The target is a glutaredoxin family protein from Wielerella bovis.

Target sequence: MKKSSIMLFISLAMFACSSEVSYKTEDVQALAQSVKAHEITLYGTADCIYCTQAKQWLNQNQFAFTDCDINNNAQCAAQFKHHQGYGTPLIVIQRHGKQHIMRNGFDSDEFLLALQSGK

Starting antibody Fv, numbered sequentially along each chain: VH: QVQLVQSGPEVKKPGASVKVSCKASGYNIGRYPISWVRQAPGQGLEWLGWIDPRSGKTNYAQKFQGRVTMTTDTSTSTASMELRSLRSDDTAVYYCARQIILEDLFEDPYEIILFYPWGQGTLVTVSS VL: DIQMTQSPVSLSASVGDRVTITCRASQSIGRNLNWYQQKPGRAPKLLIYYASNLATGGPSRFSGRGSETEFSLTISSLQPEDFATYYCQQVKSETFTFGQGTKLEIK

Here is the predicted structure of the unmutated complex.
Amino acid sequence: MKKSSIMLFISLAMFACSSEVSYKTEDVQALAQSVKAHEITLYGTADCIYCTQAKQWLNQNQFAFTDCDINNNAQCAAQFKHHQGYGTPLIVIQRHGKQHIMRNGFDSDEFLLALQSGK
Amino acid sequence: QVQLVQSGPEVKKPGASVKVSCKASGYNIGRYPISWVRQAPGQGLEWLGWIDPRSGKTNYAQKFQGRVTMTTDTSTSTASMELRSLRSDDTAVYYCARQIILEDLFEDPYEIILFYPWGQGTLVTVSS
Amino acid sequence: DIQMTQSPVSLSASVGDRVTITCRASQSIGRNLNWYQQKPGRAPKLLIYYASNLATGGPSRFSGRGSETEFSLTISSLQPEDFATYYCQQVKSETFTFGQGTKLEIK
């Protein structure tokens, strides 16, 4: 009897509870194609590691966004204060007549769900 | 990718306690509350409570007041739920779920609360 | 606690059918209503939030509507993979409660 196939079936049985992603890469790409740069504004600083990580994620998934440096742009600093920013990054999403503000940094699941709001 | 991975199945006798753990990865566990939900065999979903990992503040469903304790350890990115004085009708799959809160600074009481993602579940069996 | 009542408790329908599941709250919850899909042996999965917002990656054949006390989930053209149990959840109060579930079977 062939016994190597049994190892593969044990692996399949173990991962019957394996996680399923709630969304696929193509769903994210479709959202990114629908988003314009003015609909997403990231307020940050050049030396903010969480800002860098957020921008890396946005770029890897081809989201357009406005990069607003609050130390080097007075208008960005004023907008950050207007949104009652406490730390960076602060992300403002303005789509479908709604505004969502990510006050505690970037989270990709919150971001993607916020993009769906008001559709 | 954010994941919530729960501890393995438990078998307990009536009167014992059980502690189910939920390890978060892919995000800062202090950013969002964790809710606990259970599902008895063939039954619906029942909410037990939530914990805010940053403050340690909890809110328990009335049915579980006095029997449940929810805790977090941010250094290990782990939320835990302990259920004491177990009965046979506590037999269920226990889930942790992250509470995402969407809010606008200009809409003070306006919060959108949802559970995403969920852990895979932990079967707790209570039998004599 | 705010009670959530779903109807029907179960239903059978054919591929391609339009299906509507309802959820009623015992008091007004505004739009603080989510829908979850649960397949056998799996954790619940977010489908609709805030009464009508489709979760990221959710199929466009799913839609939610309603406010205050009366809510519905509609599947415009039922697919074989939609076999599941559907739960509504209120998040208006500090104590979150679920409907009893609606089991959808595909003929």

Every structure here, and every gain, loss or tie, is a computed estimate rather than a measurement.

## Step 1: VH 31 and 106

What happens when VH R31N and F106G shorten two large side chains?

Result: The variant comes out about level in the prediction, so the starting design remains the parent sequence. VH N31 keeps a hydrogen bond to the target's N104 backbone but loses arginine's contact with G105 and salt bridge to E110. VH G106 only grazes target Q99. New packing elsewhere, including VH D104 against target K98, may compensate.

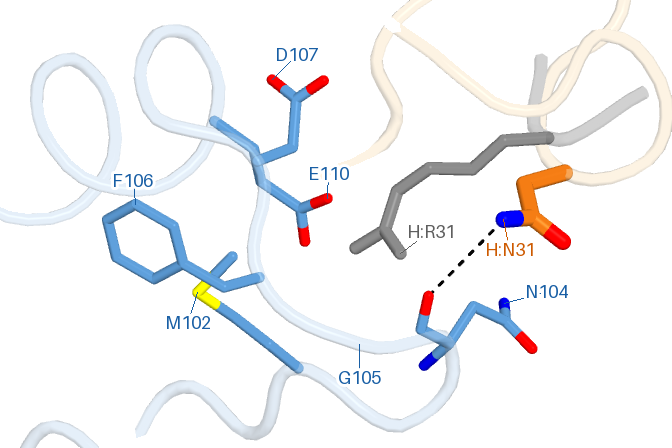
VH R31N near target N104, G105 and E110, with the old side chain gray, the new one orange and target residues blue. These views use one predicted model apiece and draw its polar contacts as dashes; the text goes by what most predictions agree on, which may be fewer bonds.

## Step 2: VH 31, 98 and 102

How does VH R31N fare alongside VH R98Y and L102F?

Result: This combination falls far behind the parent sequence, with no reliably modelled complex. Tyrosine cannot reproduce the salt bridges from VH R98 to target D107 and D109, and phenylalanine may crowd the spot where VH L102 meets target E110 and A114.

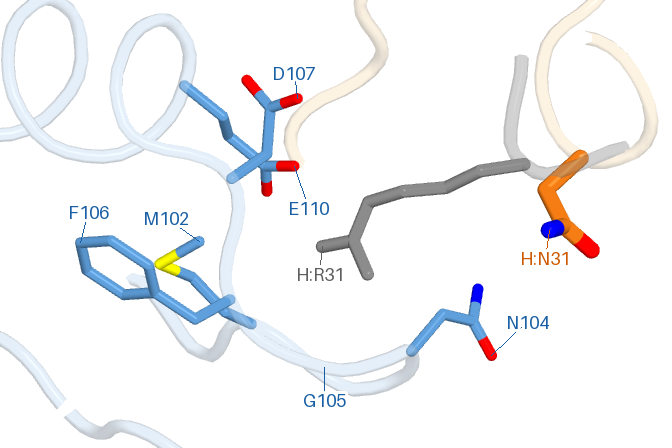
VH R31N, overlaid on the parent pose near target N104 and E110.

## Step 3: VH 98 and 102

What do VH R98H and L102S do in CDR-H3?

Result: They put the design far behind in the prediction and leave its placement uncertain. Histidine is shorter than arginine and mostly neutral, so it probably serves the target's two aspartates poorly. Serine also removes most of leucine's nonpolar surface, and either loss could matter.

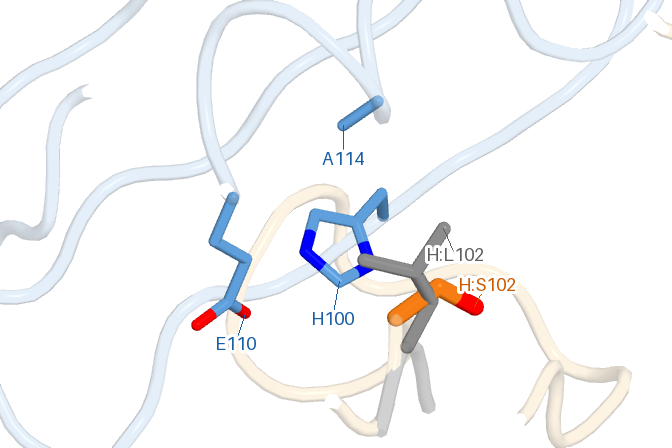
VH L102S, overlaid on the parent pose beside target H100, E110 and A114.

## Step 4: VH 32, 102 and 116

What follows from combining VH Y32D, L102P and Y116G?

Result: The variant comes out far behind, without a dependable pose. In the parent sequence, VH Y32 hydrogen-bonds to target E110 and rests on D107, while VH Y116 contacts target S22 and D109. Aspartate may be repelled by this acidic patch, glycine offers no side chain, and proline may distort the loop.

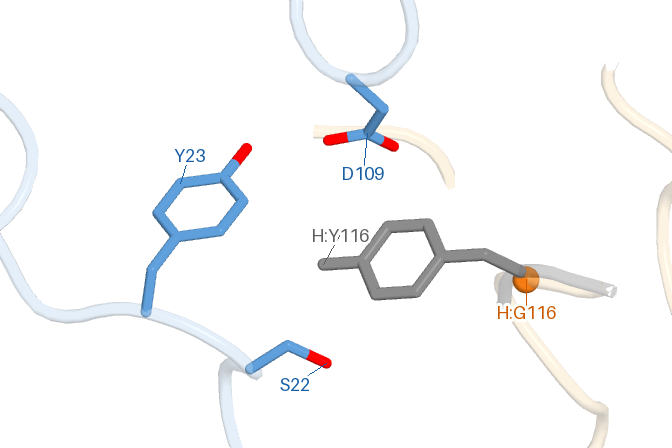
VH Y116G, overlaid on the parent pose near target S22, Y23 and D109.

## Step 5: VH 103 and VL 54

How does the prediction respond to VH E103Y with VL L54Q?

Result: The pair comes out behind. Both positions keep their backbone hydrogen bonds, to target H100 and Q116 respectively, and VH Y103 adds one to target I101. The contacts do not explain the setback.

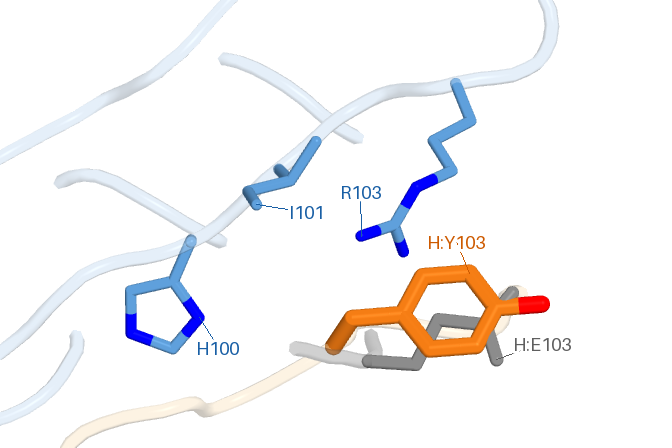
VH E103Y beside target H100, I101 and R103.

## Step 6: VH 98 and 106, VL 49

What if VH R98T and F106P accompany the framework mutation VL Y49T?

Result: The prediction places this variant far behind and settles on no clear pose. VH T98 lacks the charge for the salt bridges, and proline constrains CDR-H3. VL T49 is probably too short to replace a tyrosine that lies against target L113 and hydrogen-bonds to the L113 and S117 backbones.

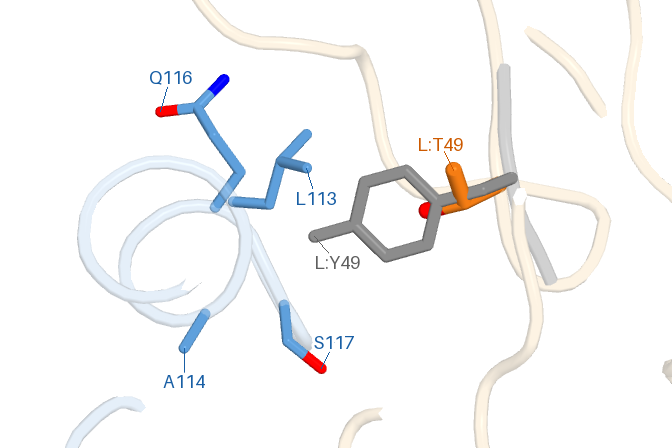
VL Y49T, overlaid on the parent pose near target L113 and S117.

## Step 7: VH 31, 103 and 106

Where do VH R31N, E103T and F106G leave the design?

Result: It comes out about even, and the parent sequence stays. VH N31 still meets target N104, while VH G106 has no lasting contact. The only addition to step 1 is VH T103, which preserves the backbone hydrogen bond to target H100, suggesting that glutamate's side chain is dispensable here.

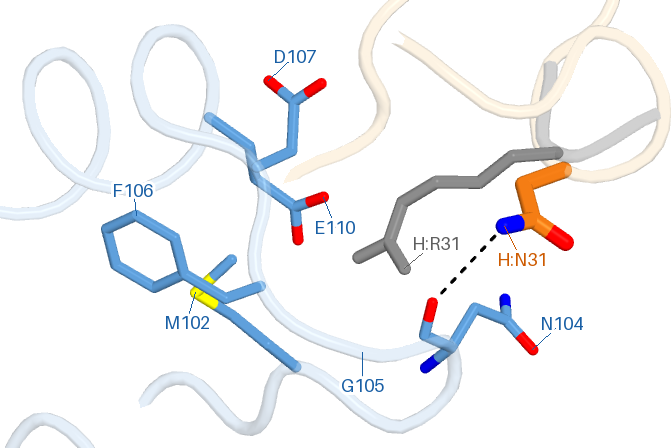
VH R31N beside target N104, G105 and E110.

## Step 8: VH 100 and 116

What is the effect of VH I100Y with Y116Q?

Result: Together they land far behind in the prediction, with no trustworthy placement. Both original residues lie against target D109, and VH I100 also meets target E110. Tyrosine may be too bulky at VH 100, while glutamine gives up the broad ring at VH 116.

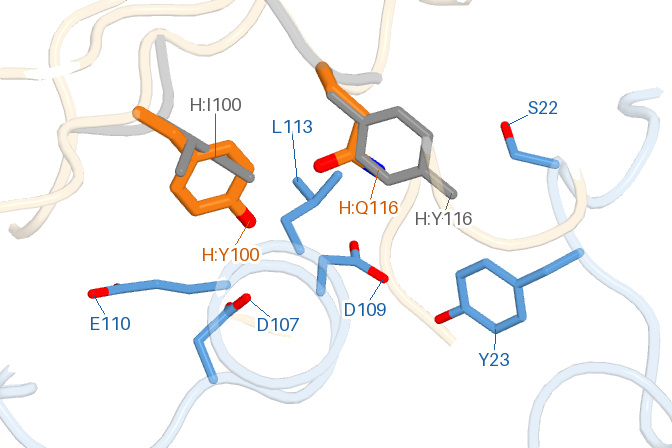
VH I100Y and Y116Q, overlaid on the parent pose near target S22, D109 and E110.

## Step 9: VL 53 and 54

How do VL N53S and L54D fare in CDR-L2?

Result: The variant comes out behind. VL S53 loses asparagine's packing on target S117 and hydrogen bond to the G118 backbone, and VL D54 loses the backbone bond to target Q116. VL T56 also lets go of target Y23 and L112, suggesting that the loop as a whole loosens.

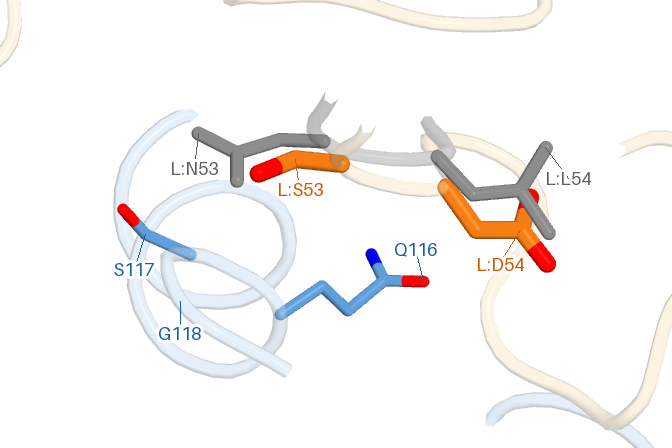
VL N53S and L54D beside target Q116, S117 and G118.

## Step 10: VH 31 and 105

What happens when VH R31N is paired with VH L105I?

Result: This pair comes out ahead in the prediction and becomes the parent sequence. Where VH L105 touched target I101, isoleucine rests against target Q99 and forms a backbone-to-backbone hydrogen bond with it. VH N31 keeps only its packing on target N104. Since R31N brings no gain in earlier combinations, L105I is the likelier contributor, though it is not tested alone.

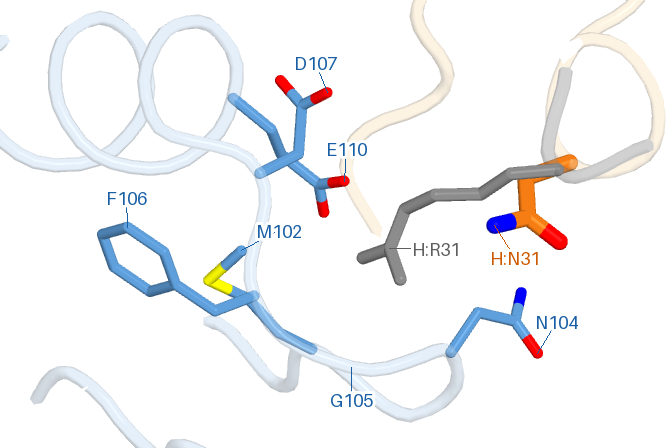
VH R31N near target N104, G105 and E110.

## Step 11: VH 102 and VL 56

What comes of VH L102P with VL T56I?

Result: The design drops far behind the new parent sequence, and its pose is unresolved. Proline may bend CDR-H3 where VH L102 meets target H100 and E110. Isoleucine removes the hydroxyl of VL T56, the likely donor to the target's L112 backbone.

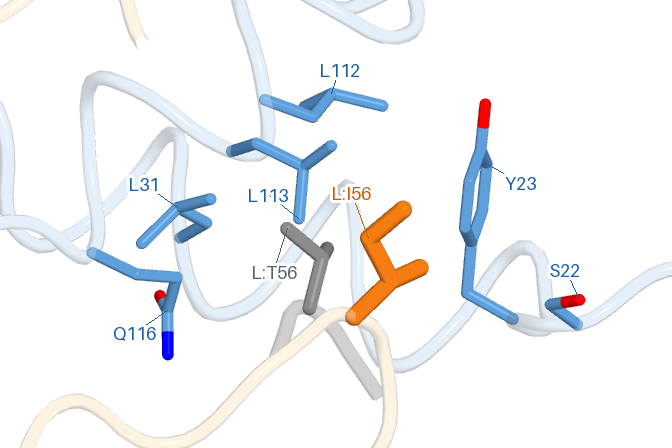
VL T56I, overlaid on the parent pose near target Y23, L112 and Q116.

## Step 12: VH 104 and 106, VL 91

How does the design respond to VH D104F and F106A plus VL V91T?

Result: It comes out ahead, and all three mutations enter the parent sequence. VH D104 contacted only target H100, whereas phenylalanine trades a hydrogen bond for packing across target K98, H100, A114 and S117. VH A106 still reaches target K98, and VL 91 makes no stable contact before or after. The ring's wider coverage plausibly outweighs the bonds that VH E103 loses to target I101 and R103.

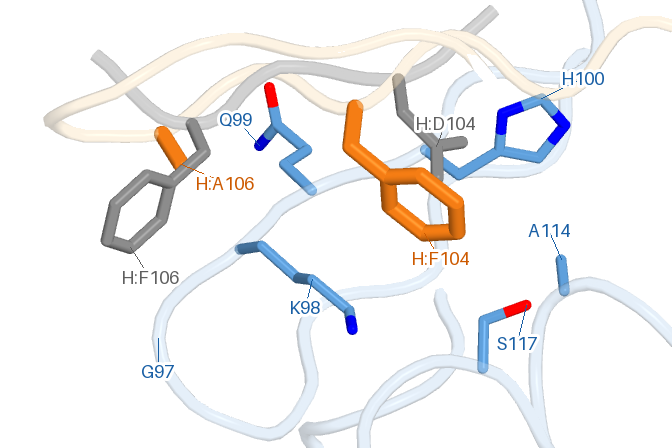
VH D104F and F106A among target K98, H100, A114 and S117.

## Step 13: VH 32 and 110

What happens when VH Y32R and Y110N replace two tyrosines?

Result: The prediction puts the variant behind. VH R32 forms a salt bridge with target E110 but gives up tyrosine's packing on D107, and VH N110 loses hold of target K98. VH F104 also leaves target A114 and S117. The added charge pairing apparently does not repay these losses.

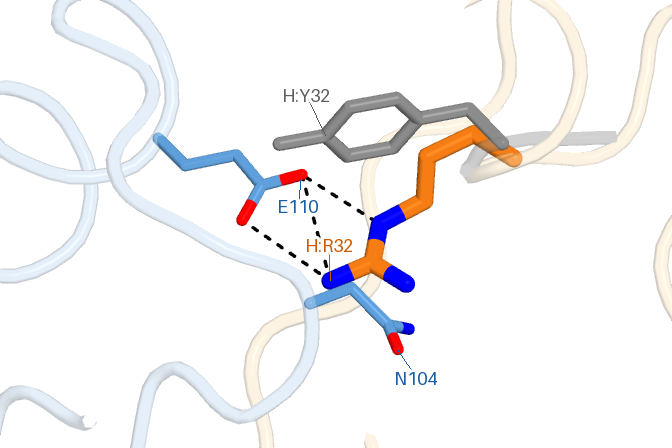
VH Y32R near target N104 and E110, with the old binder overlaid on the new pose.

## Step 14: VH 100, 114 and 116

Where do the hydrophobic replacements VH I100L, L114M and Y116L lead?

Result: The variant comes out far behind. All three positions still touch the target helix, although VH L100 no longer reaches target L113 and VH Y32 loses its packing on target D107. These modest changes do not account for so large a drop.

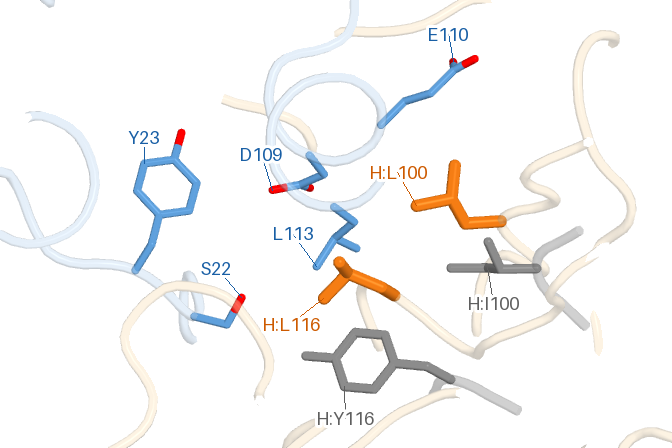
VH I100L and Y116L near target Y23, D109, E110 and L113.

## Step 15: VH 104 and VL 56

What do VH F104V and VL T56D change?

Result: They leave the design behind in the prediction. Valine keeps target K98 but misses H100, A114 and S117, consistent with a role for the larger ring. VL D56 also loses threonine's packing on target Y23 and hydrogen bonds to Q116, so the cost may be shared.

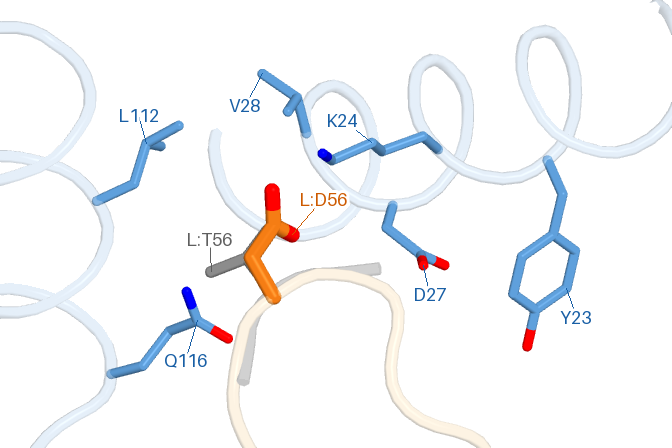
VL T56D near target Y23, D27, L112 and Q116.

## Step 16: VH 114, VL 53 and 55

How does VH L114V fare with VL N53T and A55R?

Result: The trio comes out ahead and is carried into the parent sequence. VH V114 retains the contact with target L113. Two VL positions that only brushed the target now settle against it, T53 on target Q116 and R55 on target Y23. VH Y116 also gains target Y23 and VL T56 gains target D27, so fuller packing around CDR-L2 may explain the improvement.

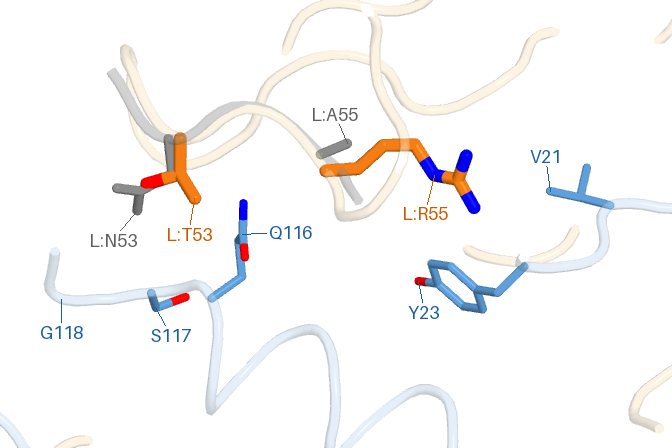
VL N53T and A55R beside target Y23, Q116 and S117.

## Step 17: VH 31, 98 and 112

What follows from VH N31D, R98L and I112F?

Result: This variant comes out far behind, with no convincing modelled complex. Leucine cannot form the salt bridges to target D107 and D109, and aspartate adds negative charge near that acidic stretch. Phenylalanine adds bulk where VH I112 only skimmed target S117.

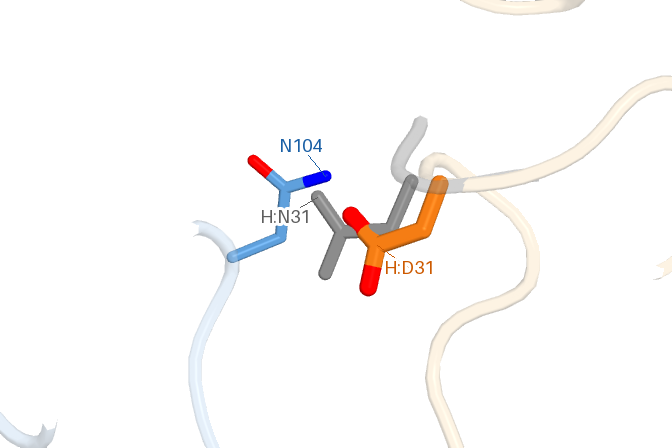
VH N31D beside target N104.

## What the predictions favor

The best design comes from step 16 and is far ahead of the start in the prediction, with a confidently modelled interface. It carries VH R31N, D104F, L105I, F106A and L114V, and VL N53T, A55R and V91T.

Final sequence: VH: QVQLVQSGPEVKKPGASVKVSCKASGYNIGNYPISWVRQAPGQGLEWLGWIDPRSGKTNYAQKFQGRVTMTTDTSTSTASMELRSLRSDDTAVYYCARQIILEFIAEDPYEIIVFYPWGQGTLVTVSS VL: DIQMTQSPVSLSASVGDRVTITCRASQSIGRNLNWYQQKPGRAPKLLIYYASTLRTGGPSRFSGRGSETEFSLTISSLQPEDFATYYCQQTKSETFTFGQGTKLEIK

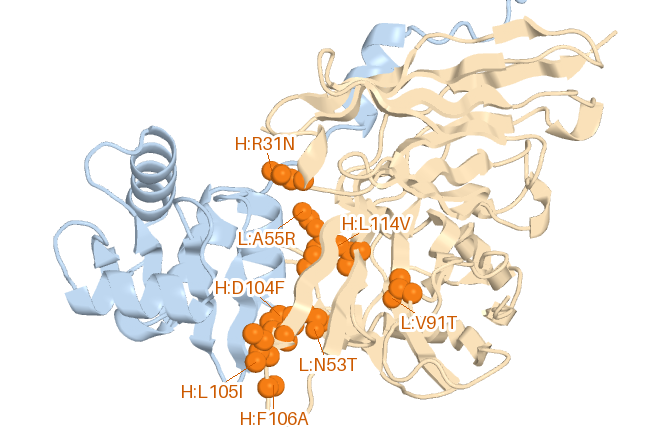
The final complex, with the target pale blue, the binder pale orange and side chains that differ from the start as orange spheres.

Because mutations come in groups, preferences at single positions are inferences. At the target's acidic D107, D109 and E110, the predictions favor arginine at VH 98, supported by tyrosines at VH 32 and 116 and isoleucine at VH 100. Around target L113, they favor nonpolar packing from VH L102, VH V114 and VL Y49.

Along target K98 to I101, the favored CDR-H3 offers a large aromatic side chain at VH 104, backbone hydrogen bonds from VH 103 and I105, and tyrosine at VH 110. VH 31 and 106 tolerate smaller residues. CDR-L2 does best lying against target Y23 and Q116, with VL T53, L54, R55 and T56.

The predictions argue most consistently against replacing VH R98 or L102, as every such variant falls far behind. They also disfavor combinations that put proline in CDR-H3, remove interface tyrosines, or place aspartate at VL 54, at VL 56 or beside the target's acidic patch.